Client: The target is an HTH LuxR-type domain-containing protein from Actinomycetes: MPGWGMTTKLTFPLALSEAAATRIPRPILASLPDEAPGTDPLAGLGARELEVLERLALGHRNRTIAQELHISESTVKFHVANILTKLSVGSRGEAAAFFHSAAV

The starting design is a 68-residue minibinder: SNNKSKLSEAEDRAIFAEVTGSSDDNLRMGFDKDAIIDNLRRFIEENDDFSDELRRRLRDYIERIKAA

This is the structural model for those sequences.
């Protein structure tokens, strides 16, 4: 008695299943935790720029930073401008936030 | 007689060394040369009270890095 077991053809619509089966559902969007050892998001800053960033992240004003580093206020402003450019942020507050999230 | 302040000249040297040293490091690290030059030009423009000699030295530095 042929019940309708055409199911003997295990053909799931293999074309579709096969596409799904050949790839995990989450592609490389697992995009990877690119946590290379030694990756330092502040590595693009020069030594002086890092010293300035550390202090502005503590809330120090430019005059205070200048006094602590023994440089002029105008030079501190120059370093802040370079920091903003390098970090692609628009304000010293954003730079401070970036530092706090990067420096543990 | 001329009154020349040694402290002012020392300050000019310190500013020049700090700014060009930082810019040299940025060039060595491969940062955008045009951005470095723009920041240096704005530094000169925003500090109208710099001595003429300091401004000339900074402009000479800019020309050197442009030519390199």
């Amino acid at each position: 008695m042929p019940g309708w077991g055409m199911t003997t053809k295990l053909t799931f619509p293999l074309a579709l299943s096969e596409a799904a089966a050949t790839r995990i559902p989450r592609p490389i969007l697992a995009s990877l935790p690119d946590e290379a050892p030694g990756t330092d998001p502040l590595a693009g800053l020069g030594a002086r720029e890092l010293e300035v960033l550390e202090r502005l992240a503590l809330g120090h004003r430019n005059r205070t930073i200048a006094q602590e580093l023994h440089i002029s206020e105008s030079t501190v402003k120059f370093h802040v401008a370079n920091i903003l450019t390098k970090l692609s942020v628009g304000s010293r507050g954003e730079a401070a936030a970036f530092f706090h999230s990067a420096a543990v | 007689s001329n009154n020349k302040s040694k402290l002012s000249e020392a300050e000019d040297r310190a500013i020049f060394a700090e700014v060009t040293g930082s810019s040299d490091d940025n060039l060595r690290m491969g940062f955008d040369k045009d951005a470095i030059i723009d920041n240096l030009r704005r530094f000169i423009e925003e500090n109208d009270d710099f001595s003429d000699e300091l401004r000339r030295r900074l402009r000479d530095y800019i020309e050197r890095i442009k030519a390199a």

How does it sit?

Consultant: It presents two helices to the target. On helix 1, binder E18 forms a salt bridge with target R48, hydrogen-bonds to H79 and touches T75. Binder S22 and N26 hydrogen-bond to target E49, with N26 also reaching K86, and binder M29 and F31 lie against target G44. Binder V19, L40 and F43 gather around target F78, while N39 on helix 2 hydrogen-bonds to target N82.

All structures and binding changes here are computed, and none is confirmed by measurement. Each mutant is made from and compared with the reference, the best design so far.

Client: Binder D34, on helix 2, has no lasting contact with the target. Can D34R be regarded as beneficial for engagement?

Consultant: No, it is predicted to be inconsequential, so the reference stands. R34 finds no partner either, which probably explains why the charge reversal is tolerated. Binder S22 loses its hydrogen bond to target E49 at no evident cost.

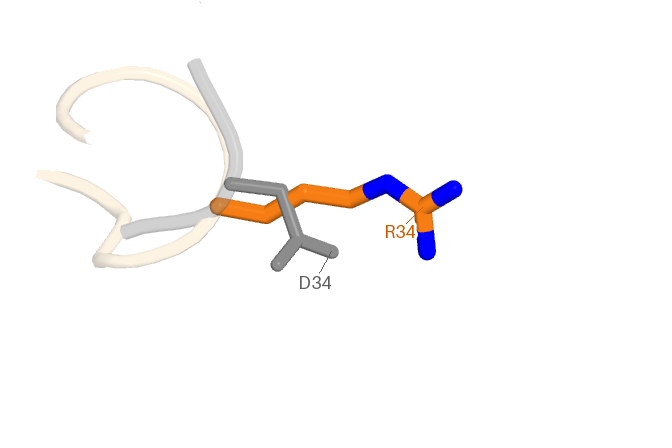
D34R, with no target residue near enough to draw; close-ups show old side chains in gray, new ones in orange and target residues in blue. In every panel, a dashed line is a polar contact in that particular model; the text goes by what most predictions agree on, which may be fewer bonds.

Client: Binder S23, on helix 1, only grazes target F78. Assess whether S23Y damages binding.

Consultant: It does; predicted binding suffers badly. Y23 meets target F78 and hydrogen-bonds to N82, but the binder moves and its L40 comes off F78. The ring seems too large to fit without disturbing the existing packing.

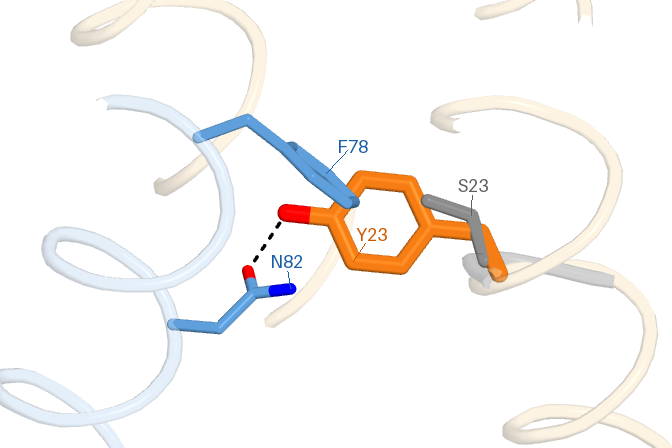
S23Y beside target F78 and N82, with the old binder overlaid on the new pose.

Client: Binder F43, on helix 2, contacts target S74, T75 and F78, and loop residue F50 rests on S74. Do F43L and F50Y together reduce affinity?

Consultant: No, they raise the predicted affinity, and this mutant becomes the reference. L43 keeps target S74 and F78 but gives up T75. Y50 stays against S74 and adds a hydrogen bond to it. Tyrosine's hydroxyl plausibly suits that polar spot, though this pair alone cannot divide the credit.

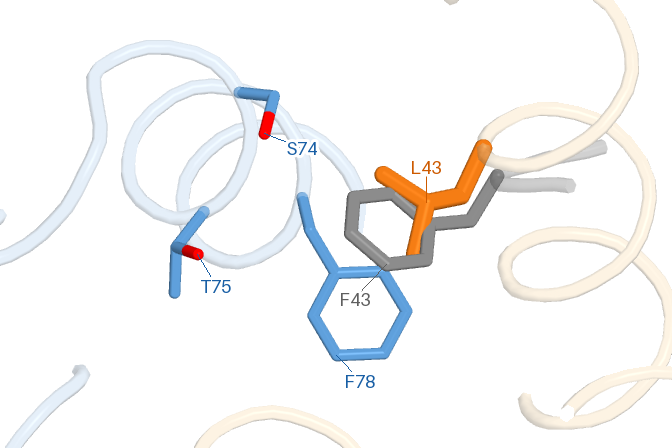
F43L with target S74, T75 and F78.

Client: Neither binder K4, in the N-terminal loop, nor D25, on helix 1, touches the target consistently. Can K4G with D25E be regarded as beneficial?

Consultant: Yes, the pair is predicted to help, and both replacements enter the reference. G4 remains uninvolved, while E25 lies against target G46 and hydrogen-bonds to the backbone of A47. Binder E18 also picks up target I71. Glutamate's extra methylene may supply the reach aspartate lacks, but K4G could contribute too.

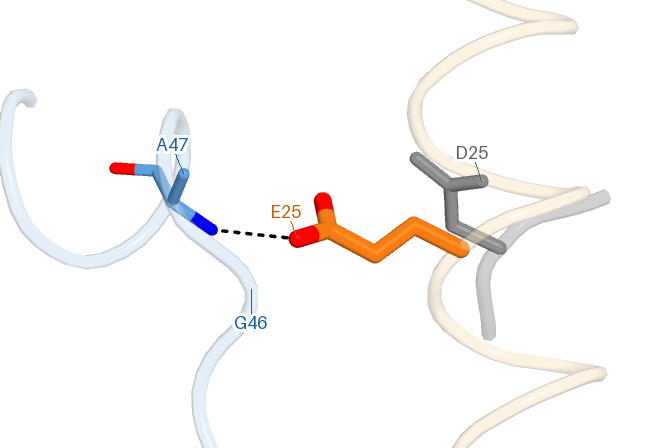
D25E with target G46 and A47.

Client: Binder N39 touches target F78 and hydrogen-bonds to N82; L43 contacts S74 and F78. Assess whether N39H with L43M damages binding.

Consultant: It doesn't; modelled binding is stable, and the reference stays. H39 preserves asparagine's contacts, adding target A81 and a hydrogen bond to T85. M43 covers the same residues as leucine. However, binder E18 loses target I71 and E25 loses its bond to A47, so gains and losses may cancel.

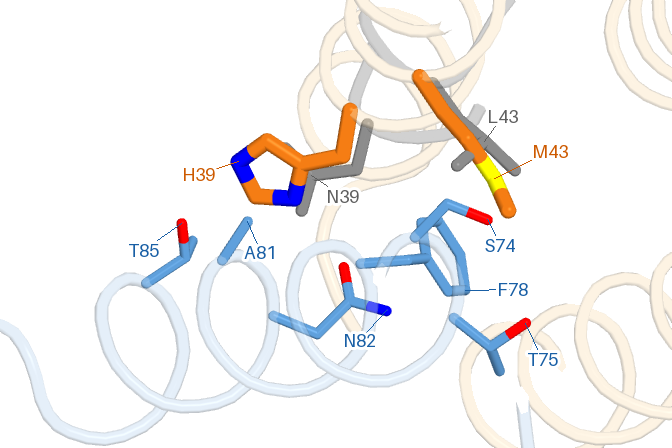
N39H and L43M among target S74, T75, F78, A81, N82 and T85.

Client: Binder S23 sits at the edge of target F78, and N26 hydrogen-bonds to E49 and K86. Do S23F and N26R reduce affinity?

Consultant: Yes, the prediction is far worse, and the binder cannot be placed reliably. A ring at 23 may crowd the interface, as tyrosine seems to, while arginine at 26 would bring positive charge near target K86. Either could be responsible.

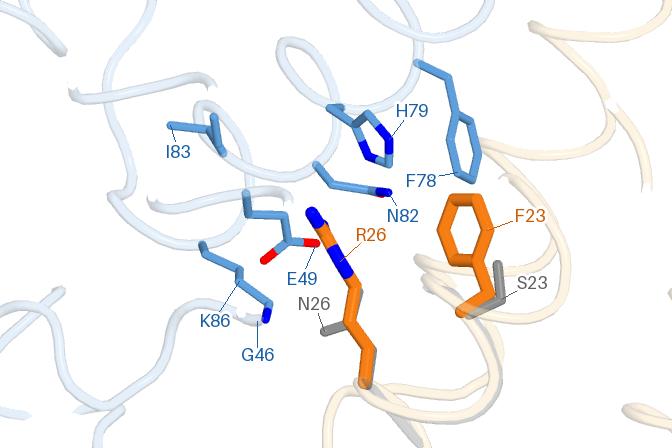
S23F and N26R overlaid on the reference pose, near target residues including E49, F78, N82 and K86.

Client: On helix 2, binder L40 leans on target F78 and R42 brushes A81. Can L40F with R42Y be regarded as beneficial?

Consultant: No, it is predicted to be strongly detrimental. F40 still reaches target F78, Y42 has no stable partner, and the binder settles differently. Extra bulk beside F78 may force that move, although losing the arginine could also matter.

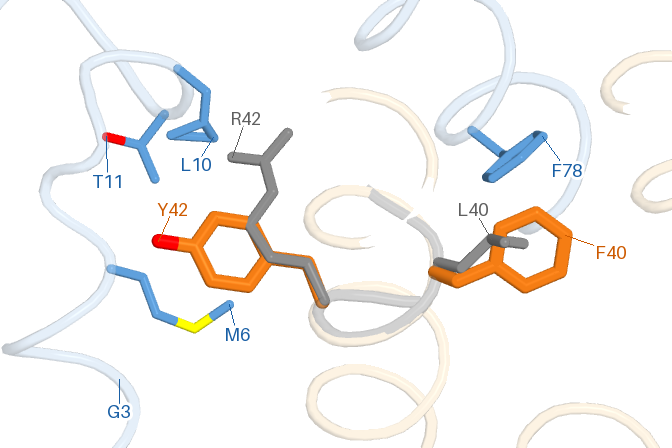
L40F and R42Y with target G3, M6, L10, T11 and F78, the old binder overlaid on the new pose.

Client: Binder I15, on helix 1, touches target S72. E18 contacts R48, I71, T75 and H79. Assess whether I15Y with E18M damages binding.

Consultant: It does; computed binding suffers heavily. Y15 lies against target S74 and hydrogen-bonds to its backbone, while M18 touches only T75 and F78. The binder repositions, gaining some contacts but losing those to target G44, A47 and E49. Methionine cannot replace the salt bridge to R48 or the bond to H79, a likely cost, though Y15 may share the blame.

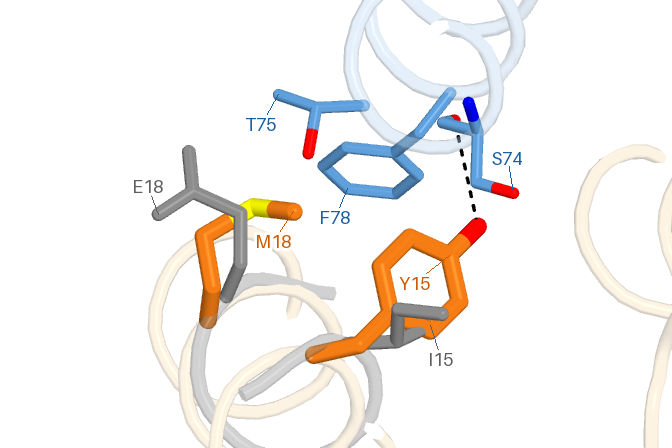
I15Y and E18M with target S74, T75 and F78, the old binder overlaid on the new pose.

Client: Binder E18 pairs with target R48 and H79, and N39 with N82. Do E18P and N39T reduce affinity?

Consultant: Yes, predicted affinity falls sharply, and no trustworthy arrangement emerges. Proline removes the charge and tends to break helices, while threonine may be too short to reach target N82. Their effects cannot be separated.

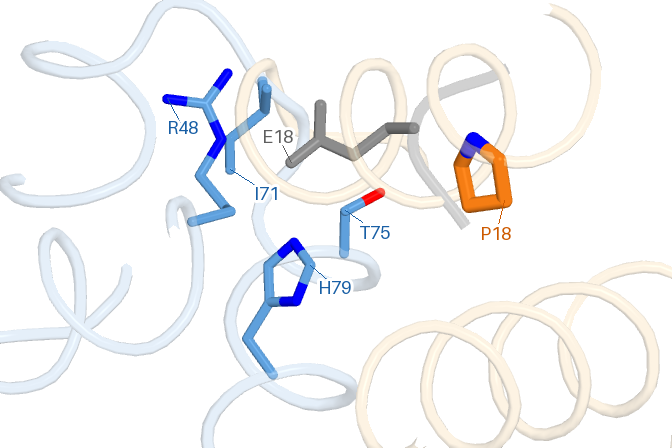
E18P overlaid on the reference pose, with target R48, I71, T75 and H79.

Client: Binder L43 lies against target S74 and F78, and loop residue N47 skims S74. Can L43F with N47D be regarded as beneficial?

Consultant: No, it is expected to be very detrimental. Both new residues touch what the old ones do, so the contacts don't explain the loss. Phenylalanine is the starting residue at 43, and its return may undo a gain, but the new negative charge at 47 is also a suspect.

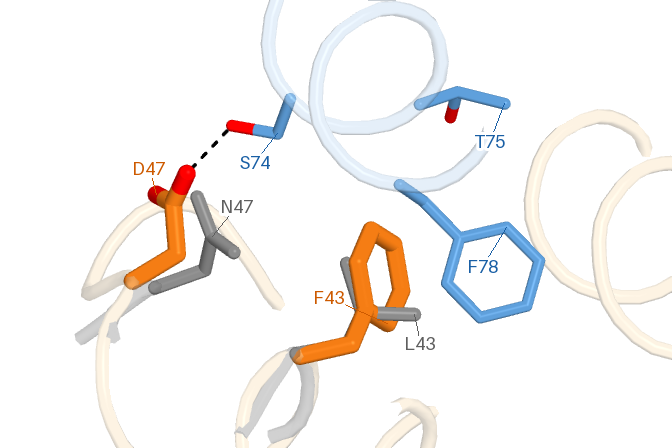
L43F and N47D with target S74, T75 and F78, the old binder overlaid on the new pose.

Client: Binder I15 rests on target S72, while N39 touches F78 and bonds to N82. Assess whether I15N with N39I damages binding.

Consultant: It does; binding suffers greatly in the prediction. N15 touches target I71 and hydrogen-bonds to S72 and T75. I39 lies against F78, A81 and N82, but its side chain cannot hydrogen-bond. Binder E25 loses its bond to target A47, and Y50 switches its bond from S74 to T75. The new polar contacts apparently fail to repay what is given up.

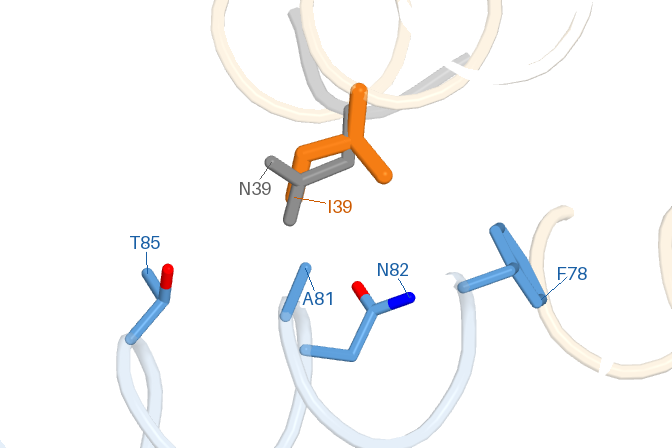
N39I with target F78, A81, N82 and T85.

Client: On helix 1, binder V19 contacts target F78, and M29 covers G44 and L45. Do V19N and M29A reduce affinity?

Consultant: Yes, they greatly reduce the predicted affinity, leaving the binder's placement uncertain. Asparagine puts a polar group against an aromatic ring, and alanine has little reach toward the target loop. Both probably weaken nonpolar packing, in unknown proportion.

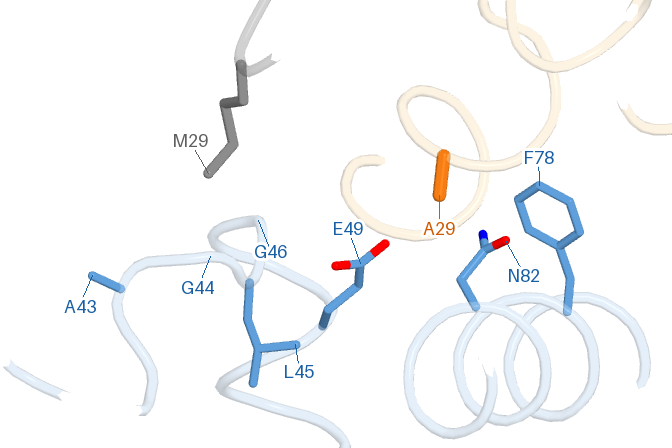
M29A overlaid on the reference pose, with target residues including G44, L45 and F78.

Client: Binder Y50 rests on target S74 and hydrogen-bonds to it. Can Y50F be regarded as beneficial?

Consultant: No, it is predicted to be detrimental. F50 keeps the packing but loses the hydrogen bond. Only the hydroxyl changes, so this supports a real contribution from F50Y to the earlier paired gain.

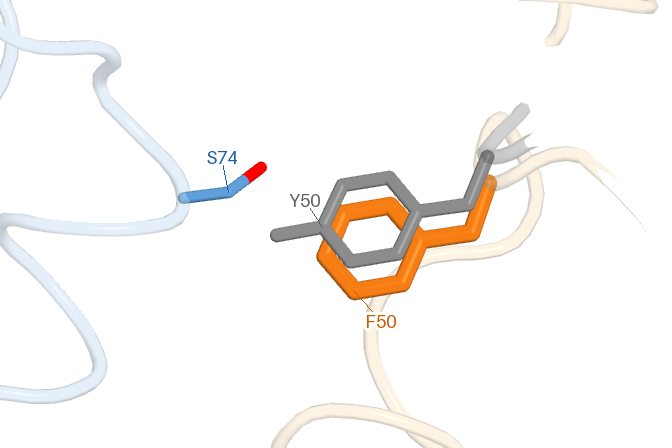
Y50F beside target S74.

Client: Binder E18 has its salt bridge to target R48, and N39 its bond to N82. Assess whether E18R with N39L damages binding.

Consultant: It does; predicted binding suffers severely, with no dependable model of the complex. Arginine at 18 would probably repel target R48, and leucine's side chain cannot hydrogen-bond to N82. Either or both may account for it.

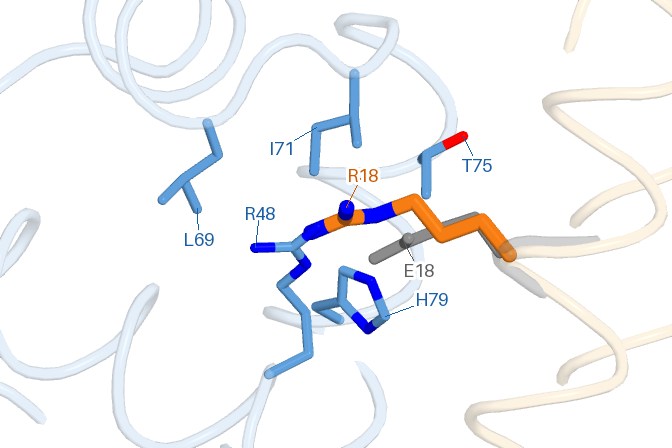
E18R overlaid on the reference pose, with target R48, L69, I71, T75 and H79.

Client: Binder N2, in the N-terminal loop, makes no persistent target contact. Does N2P reduce affinity?

Consultant: No, it raises the computed affinity, and N2P joins the reference. P2 has no steady partner either, so contacts offer no explanation. Proline might restrain the flexible end of the chain, but that is conjecture.

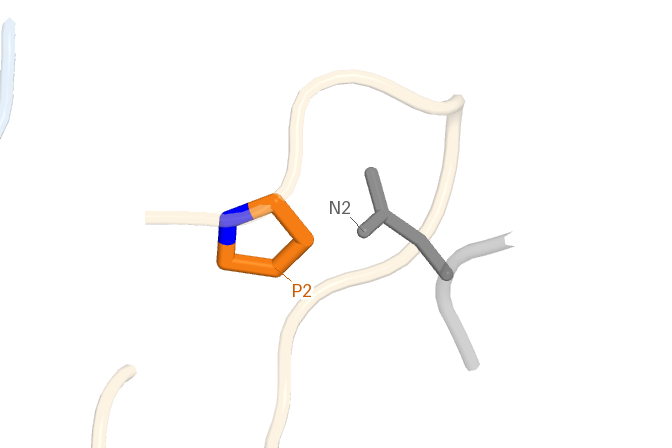
N2P, with the old binder overlaid on the new pose and no target residue near enough to draw.

Client: Binder M29 lies on target G44, and N47 lightly touches S74 and K77. Can M29E with N47W be regarded as beneficial?

Consultant: No, it is predicted to be highly detrimental. W47 spreads across target E73, S74 and K77, but E29 disengages, and binder E25 loses G46 and A47. A charged side chain may be a poor substitute for methionine against that loop, though tryptophan's role is unresolved.

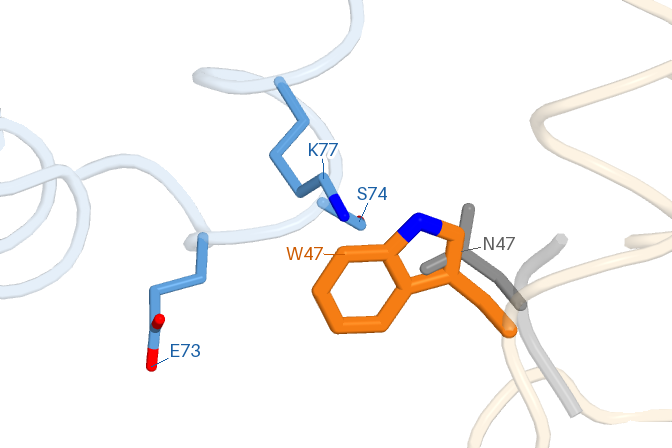
N47W with target E73, S74 and K77.

Client: Binder E46, on helix 2, only brushes target K77. Assess whether E46G damages binding.

Consultant: It does; modelled binding suffers badly, and the binder has no convincing placement. So slight a contact hardly explains that. Glycine may destabilize the helix, or remove a longer-range attraction to target K77.

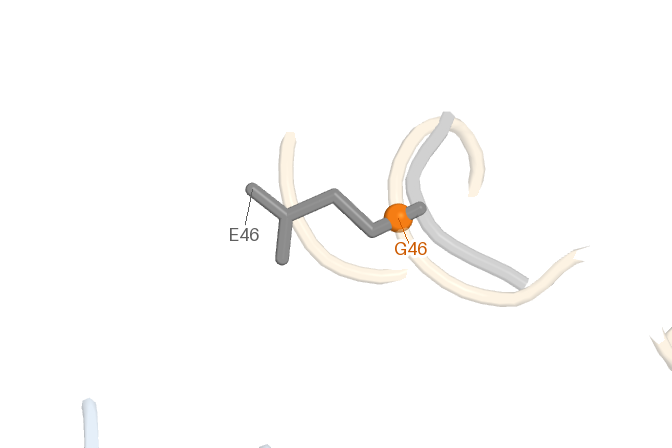
E46G overlaid on the reference pose, with no target residue near enough to draw.

Client: Binder V19 touches target F78, while E25 lies on G46 and bonds to the A47 backbone. Do V19I and E25M reduce affinity?

Consultant: Yes, they reduce the predicted affinity substantially. I19 keeps target F78 and adds T75, but M25 loses both of glutamate's contacts. The missing backbone bond is a plausible cause, although crowding by isoleucine is not excluded.

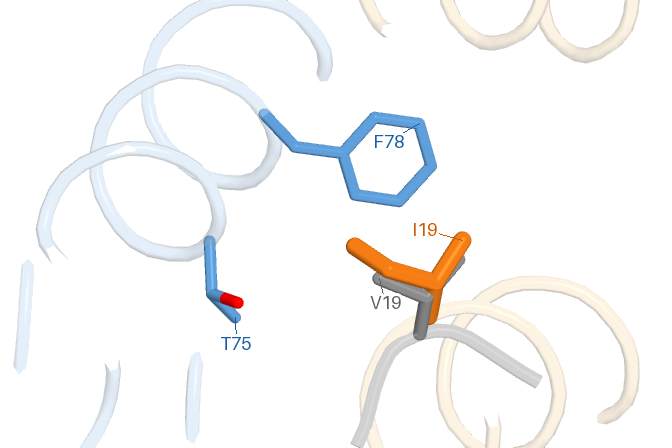
V19I with target T75 and F78.

Client: Which design is best overall?

Consultant: The one carrying N2P, K4G, D25E, F43L and F50Y: SPNGSKLSEAEDRAIFAEVTGSSDENLRMGFDKDAIIDNLRRLIEENDDYSDELRRRLRDYIERIKAA

It is predicted to bind far better than the starting design, and its interface is modelled with confidence.

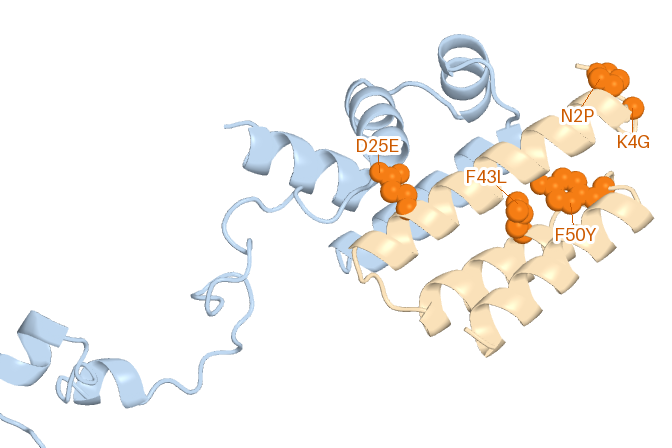
The final complex, with the target pale blue, the binder pale orange and side chains that differ from the start as orange spheres.

Client: What does this target want from a binder?

Consultant: The predictions favor modest nonpolar side chains around target F78, supplied by binder V19, L40 and L43, with well-placed polar partners around them. These are glutamate at 18 for target R48 and H79, glutamate at 25 for the A47 backbone, asparagine at 26 for E49 and K86, and a hydrogen-bonding residue at 39 for N82. Binder I15, M29 and F31 add packing against target S72, G44 and K86. Most of these preferences rest on paired replacements and remain tentative.

Single replacements give firmer support for tyrosine at binder position 50, bonding to target S74, and for keeping 23 small. They also favor proline at 2 and glutamate over glycine at 46, for reasons the contacts leave open.

The predictions argue against rings at 23, extra bulk at 40, losing the acid at 18 and swapping hydrogen-bonding residues for greasy ones. Above all, they disfavor new contacts that come at the expense of established ones.